# Substitutions in a minibinder against a Massilia DUF6968 protein

A phenylalanine on a β-strand marks the binding site on the target, a DUF6968 domain-containing protein from unclassified Massilia. Beside it lie a tyrosine- and proline-bearing loop and a helix with exposed leucines. All structures and effects described here were computed, and none was confirmed by experiment.

Target sequence: MRTDTPRFIASQSILWLHADGTETMIEARIGEPYQVDARTWACPAALEGVDGRYPDIFGDGSMQALSLAMGLIATRLGHMLENDAQLVYPEDRSPWNGATFGVANPAPKRIHQRDD

Starting binder, 69 residues: SEEEKRKELEHDLFVFRIIVDYLIEYKGAKSEIIKQMKRMVAMAAAKSSASKKGHQKLYDEYLPIVLSN

In the starting model, binder helix 1 lay along target Y54, P55, L68 and L72, while helix 2 covered the phenylalanine, target F58. Each design was built from and compared with the best so far, termed the reference.

## 1. E32L/R39S

E32L/R39S in the binder was expected to raise affinity greatly. In helix 2, E32 had only grazed target Q64, whereas L32 lay against target F58 and G59. S39 kept contact with F58 but gave up the arginine's salt bridge to target D60. The binder shifted, losing its salt bridges to target R2, while binder I19 reached target P55 and binder Y22 hydrogen-bonded to the target L68 backbone. Better nonpolar packing may have outweighed the lost charge pairs, although neither substitution was tested alone. This design became the reference.

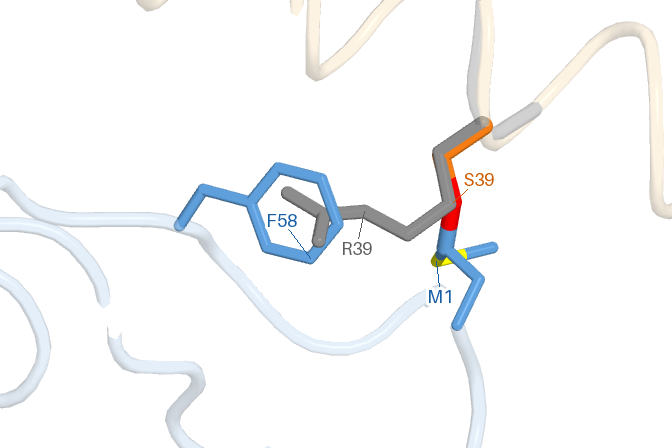
R39S near target M1 and F58, with the old binder laid onto the new pose, the old side chain gray, the new one orange and target residues blue. The close-ups each come from a single predicted structure, whose polar contacts are dashed; the text counts only contacts that most of the models share.

## 2. Y22D/Q36I

The predicted effect of Y22D/Q36I was a large drop in affinity. In helix 1, Y22 had covered target L68, G71, L72 and T75, but aspartate reached only T75. In helix 2, I36 still touched target F58 but lacked glutamine's hydrogen bonds to the backbone of target D56 and F58. Either loss could explain the drop.

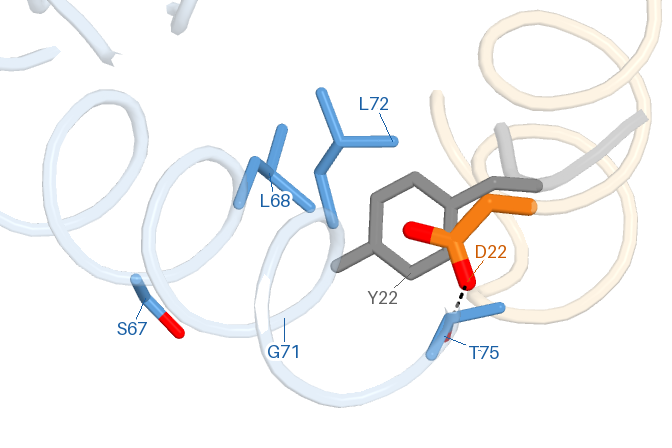
Y22D beside target S67, L68, G71, L72 and T75.

## 3. F14L/I18M

The binder was modified by F14L/I18M, and its computed affinity held about steady. Both helix 1 positions lost contact with target R76, while M18 reached target Y54 and L72. The new packing may have offset the loss, and the reference was retained.

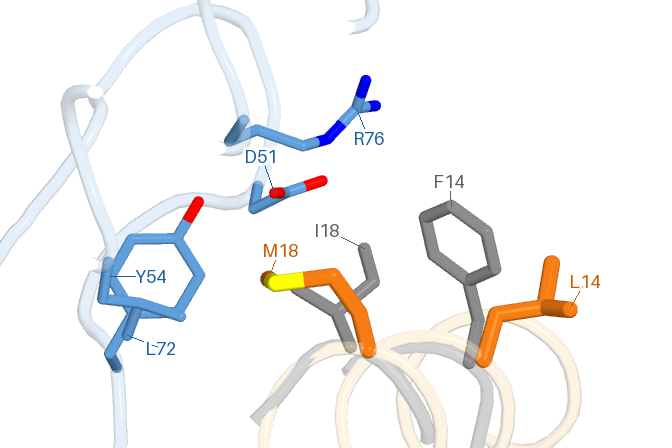
F14L and I18M with target D51, Y54, L72 and R76.

## 4. F14S/M40Q

Against the reference, F14S/M40Q roughly tied on predicted affinity and was not kept. Binder S14 lost the phenylalanine's contact with target R76, and Q40 in helix 2 rested on target P55 as methionine had. The ring at position 14 again appeared dispensable.

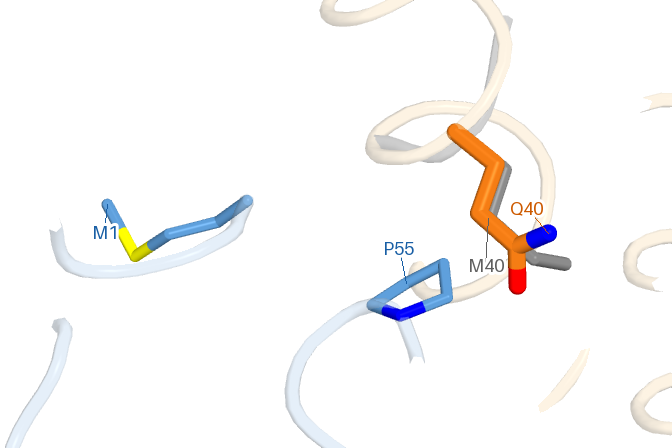
M40Q near target M1 and P55.

## 5. K35W/S39W

As a result of K35W/S39W, modelled affinity decreased sharply. In helix 2, K35 had formed a salt bridge with target D37 and a hydrogen bond with target T40, whereas W35 retained only the contact with target F58. Binder W39 engaged target M1, which lost its contact with binder M43. The missing polar bonds, crowding by the large rings, or both may have been responsible.

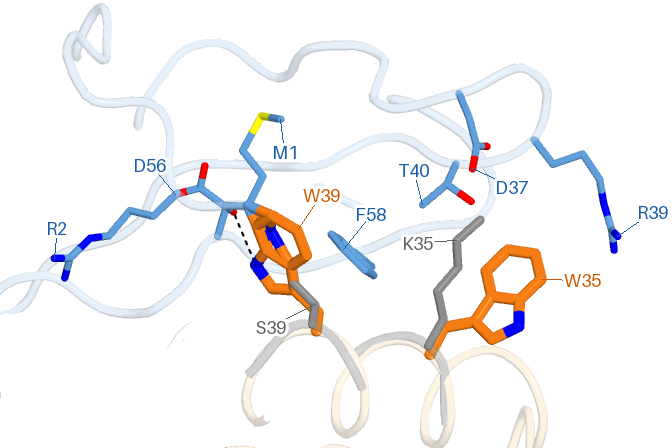
K35W and S39W among target M1, R2, D37, R39, T40, D56 and F58.

## 6. L23E/M43E

The predicted grip of the L23E/M43E design was about as tight as before. In helix 1, E23 lost leucine's packing against target L68 and merely brushed target I57. In helix 2, E43 exchanged methionine's contact with target P55 for a salt bridge to target R2. These effects may have been small or may have cancelled, and the reference stood.

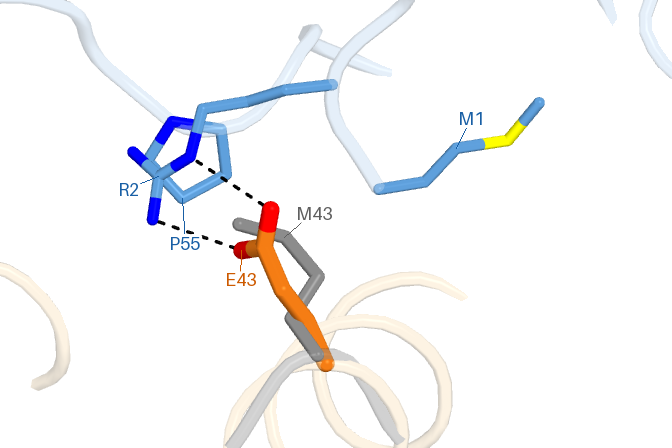
M43E with target M1, R2 and P55.

## 7. E25V/M43D

E25V/M43D was expected to leave affinity essentially intact. In helix 1, V25 lost the glutamate's contact with target P108. Binder D43 replaced packing against target M1, R2 and P55 with a hydrogen bond to the M1 backbone. Neither original side chain seemed essential, but the substitutions were not carried forward.

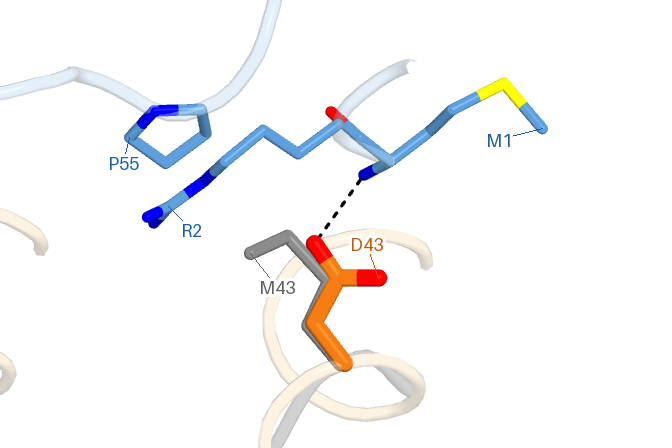
M43D with target M1, R2 and P55.

## 8. V15W/D21Y

V15W/D21Y had the effect of lowering predicted affinity substantially. In helix 1, V15 had rested on target Y54, whereas tryptophan extended over target D51, R53, Y54 and P55 and hydrogen-bonded to the D51 backbone. Binder position 21 lost only a marginal contact with target R110. The contacts did not explain the decline, though tryptophan may have been too bulky for this loop.

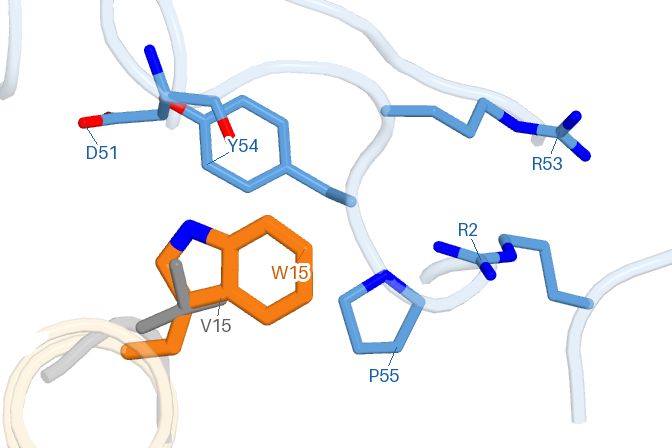
V15W beside target R2, D51, R53, Y54 and P55.

## 9. I18L/S49P

With I18L/S49P introduced, the binder's computed affinity rose. Binder I18 had touched only target R76, while leucine also reached target Y54 and L72. Position 49, in helix 3, made no stable target contact before or after. Leucine's branching may fit better between the target's loop and helix, but an indirect contribution from proline could not be excluded. This design became the reference.

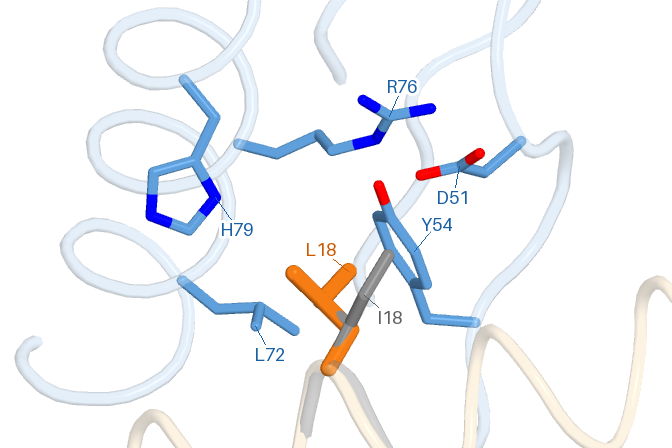
I18L among target D51, Y54, L72, R76 and H79.

## 10. Y22H/Y26Q

Against the reference, Y22H/Y26Q won on predicted affinity and took its place. Binder H22 kept the hydrogen bond to the target L68 backbone and added one to that of L72, while giving up packing against target L68 and T75. In the same helix, Q26 touched target L68 as tyrosine had. Smaller polar side chains may suit this stretch, although their contributions were not separated.

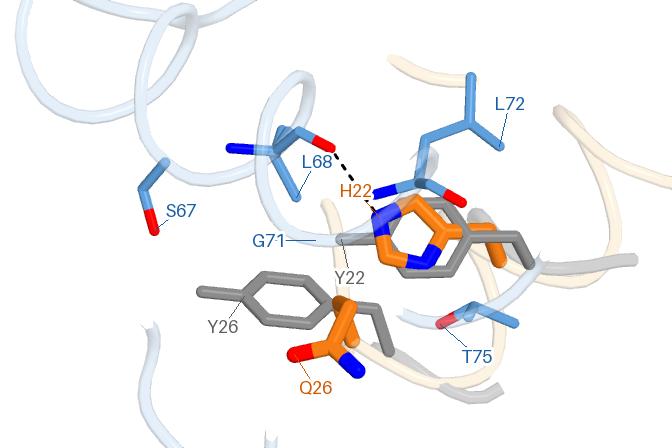
Y22H and Y26Q along target S67, L68, G71, L72 and T75.

## 11. K35L/S39I

As a result of K35L/S39I, expected affinity decreased. Binder L35 stayed on target F58 but could not reproduce lysine's bonds to target D37 and T40. Binder I39 touched target M1 and F58 but lost serine's hydrogen bond to the M1 backbone. As in design 5, hydrophobic replacements at this pair appeared to be a poor trade.

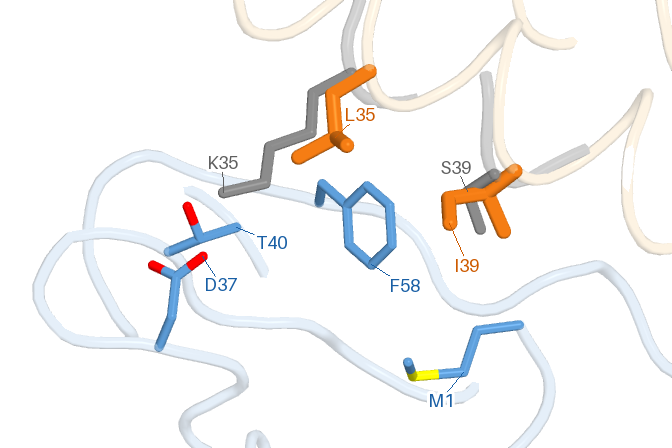
K35L and S39I with target M1, D37, T40 and F58.

## 12. M40V/M43E

The modelled hold of M40V/M43E on the target was neither appreciably tighter nor looser. Binder V40 preserved contact with target P55, while E43 left target M1 and P55 and formed a salt bridge with target R2. Both positions seemed tolerant, and the reference was unchanged.

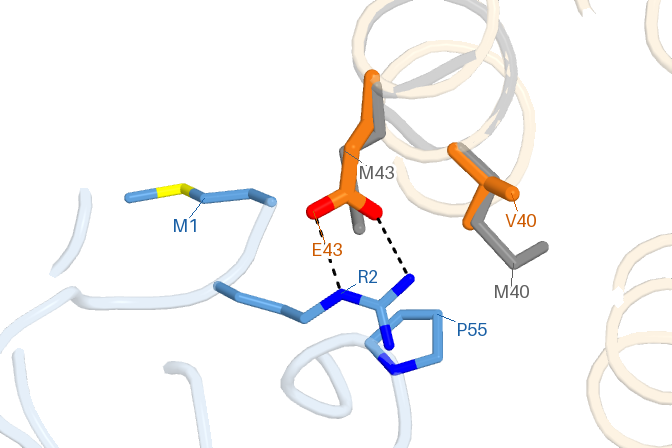
M40V and M43E near target M1, R2 and P55.

## 13. L32H/Q36L

L32H/Q36L was expected to lower affinity greatly. Binder H32 remained on target F58 and G59 and added hydrogen bonds to target T40, D60 and the R39 backbone. However, L36 lost the bonds to the target D56 and F58 backbone, and binder L18, I19 and K35 lost packing against target Y54, I57 and T40, respectively. Together with design 2, this suggested that Q36 helps position the binder, although it was never changed alone.

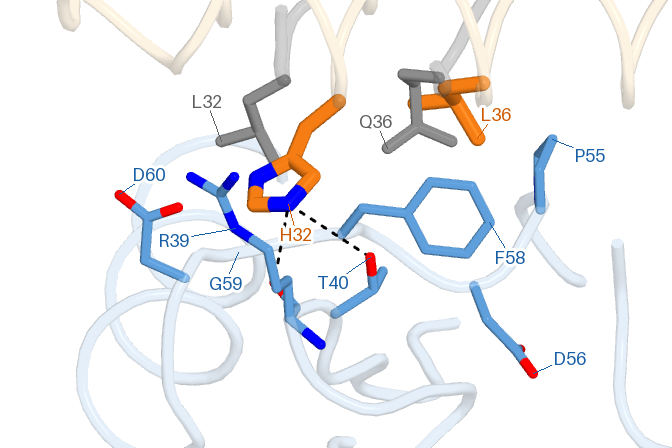
L32H and Q36L among target R39, T40, P55, D56, F58, G59 and D60.

## 14. H22Y/M43E

The computed effect of H22Y/M43E was to keep affinity about the same, and neither substitution was retained. Binder Y22 made the same backbone hydrogen bonds as histidine and regained packing against target L68 and T75. E43 again paired with target R2. Either ring thus seemed acceptable at position 22, hinting that Y26Q contributed to the gain in design 10.

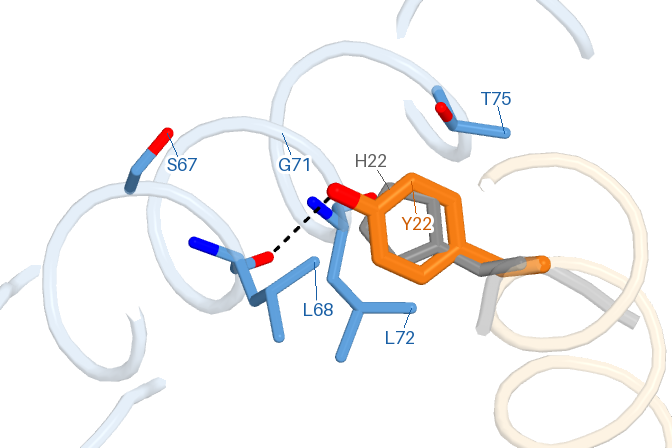
H22Y beside target S67, L68, G71, L72 and T75.

## 15. A29L/L32S

The binder was altered by A29L/L32S, and its predicted affinity fell. In a binder loop, L29 rested against target D60, which alanine had scarcely reached. S32 hydrogen-bonded to D60 but lost leucine's cover of target F58 and G59. Consistent with design 1, nonpolar packing on this strand was probably worth more than contact with the aspartate.

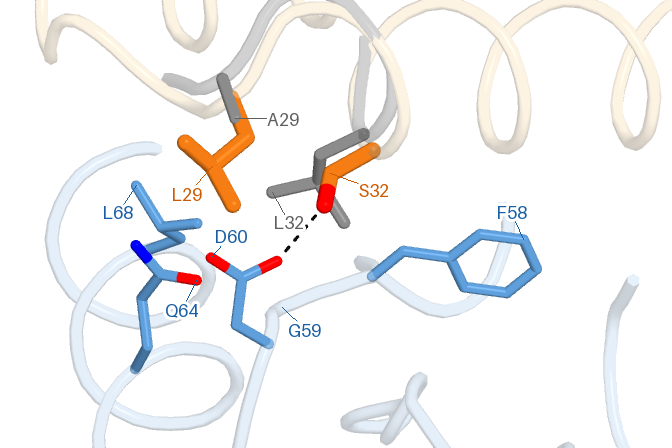
A29L and L32S with target F58, G59, D60, Q64 and L68.

## 16. V15S/M43T

Against the reference, V15S/M43T lost on modelled affinity. Binder S15 retained little of valine's contact with target Y54. T43 traded methionine's packing for a hydrogen bond to the target M1 backbone. Because aspartate had made the same trade without evident cost in design 7, the loss of valine was the likelier cause.

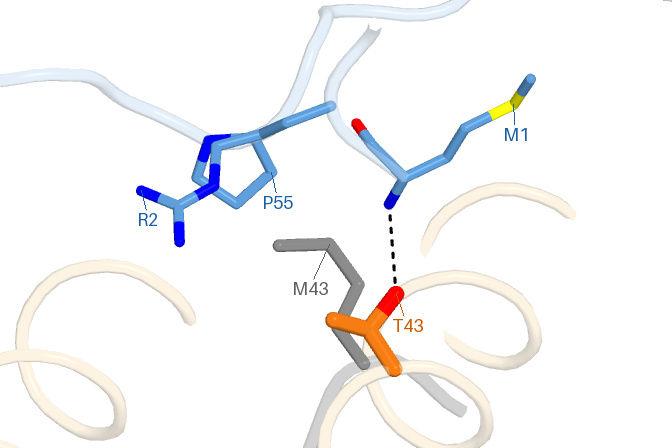
M43T near target M1, R2 and P55.

## The final design and what the target favors

Design 10 was the best overall, with predicted affinity far above that of the start. It carried I18L/Y22H/Y26Q/E32L/R39S/S49P, and its interface was modelled with confidence.

Final sequence: SEEEKRKELEHDLFVFRLIVDHLIEQKGAKSLIIKQMKSMVAMAAAKSPASKKGHQKLYDEYLPIVLSN

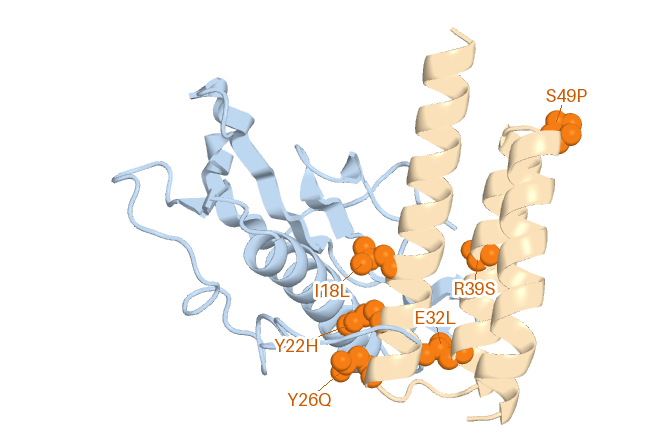
The final complex, with the target pale blue, the binder pale orange and side chains that differ from the start as orange spheres.

On binder helix 1, the predictions favor medium-sized hydrophobic residues (V15, L18 and I19) over the patch formed by target Y54, P55, I57 and L72. Position 22 suits a hydrogen-bonding ring, histidine or tyrosine, against the target helix, with glutamine at 26 beside target L68.

On helix 2, they favor surrounding target F58 with leucine at 32, a small serine at 39, lysine at 35 to engage target D37 and T40, and glutamine at 36 to bond to the target backbone. Binder positions 14, 40 and 43 appear permissive.

Although all substitutions came in pairs, the predictions argue against tryptophan or serine at 15, aspartate at 22, polar residues at 32, and hydrophobic replacements that remove the polar bonds of 35, 36 and 39.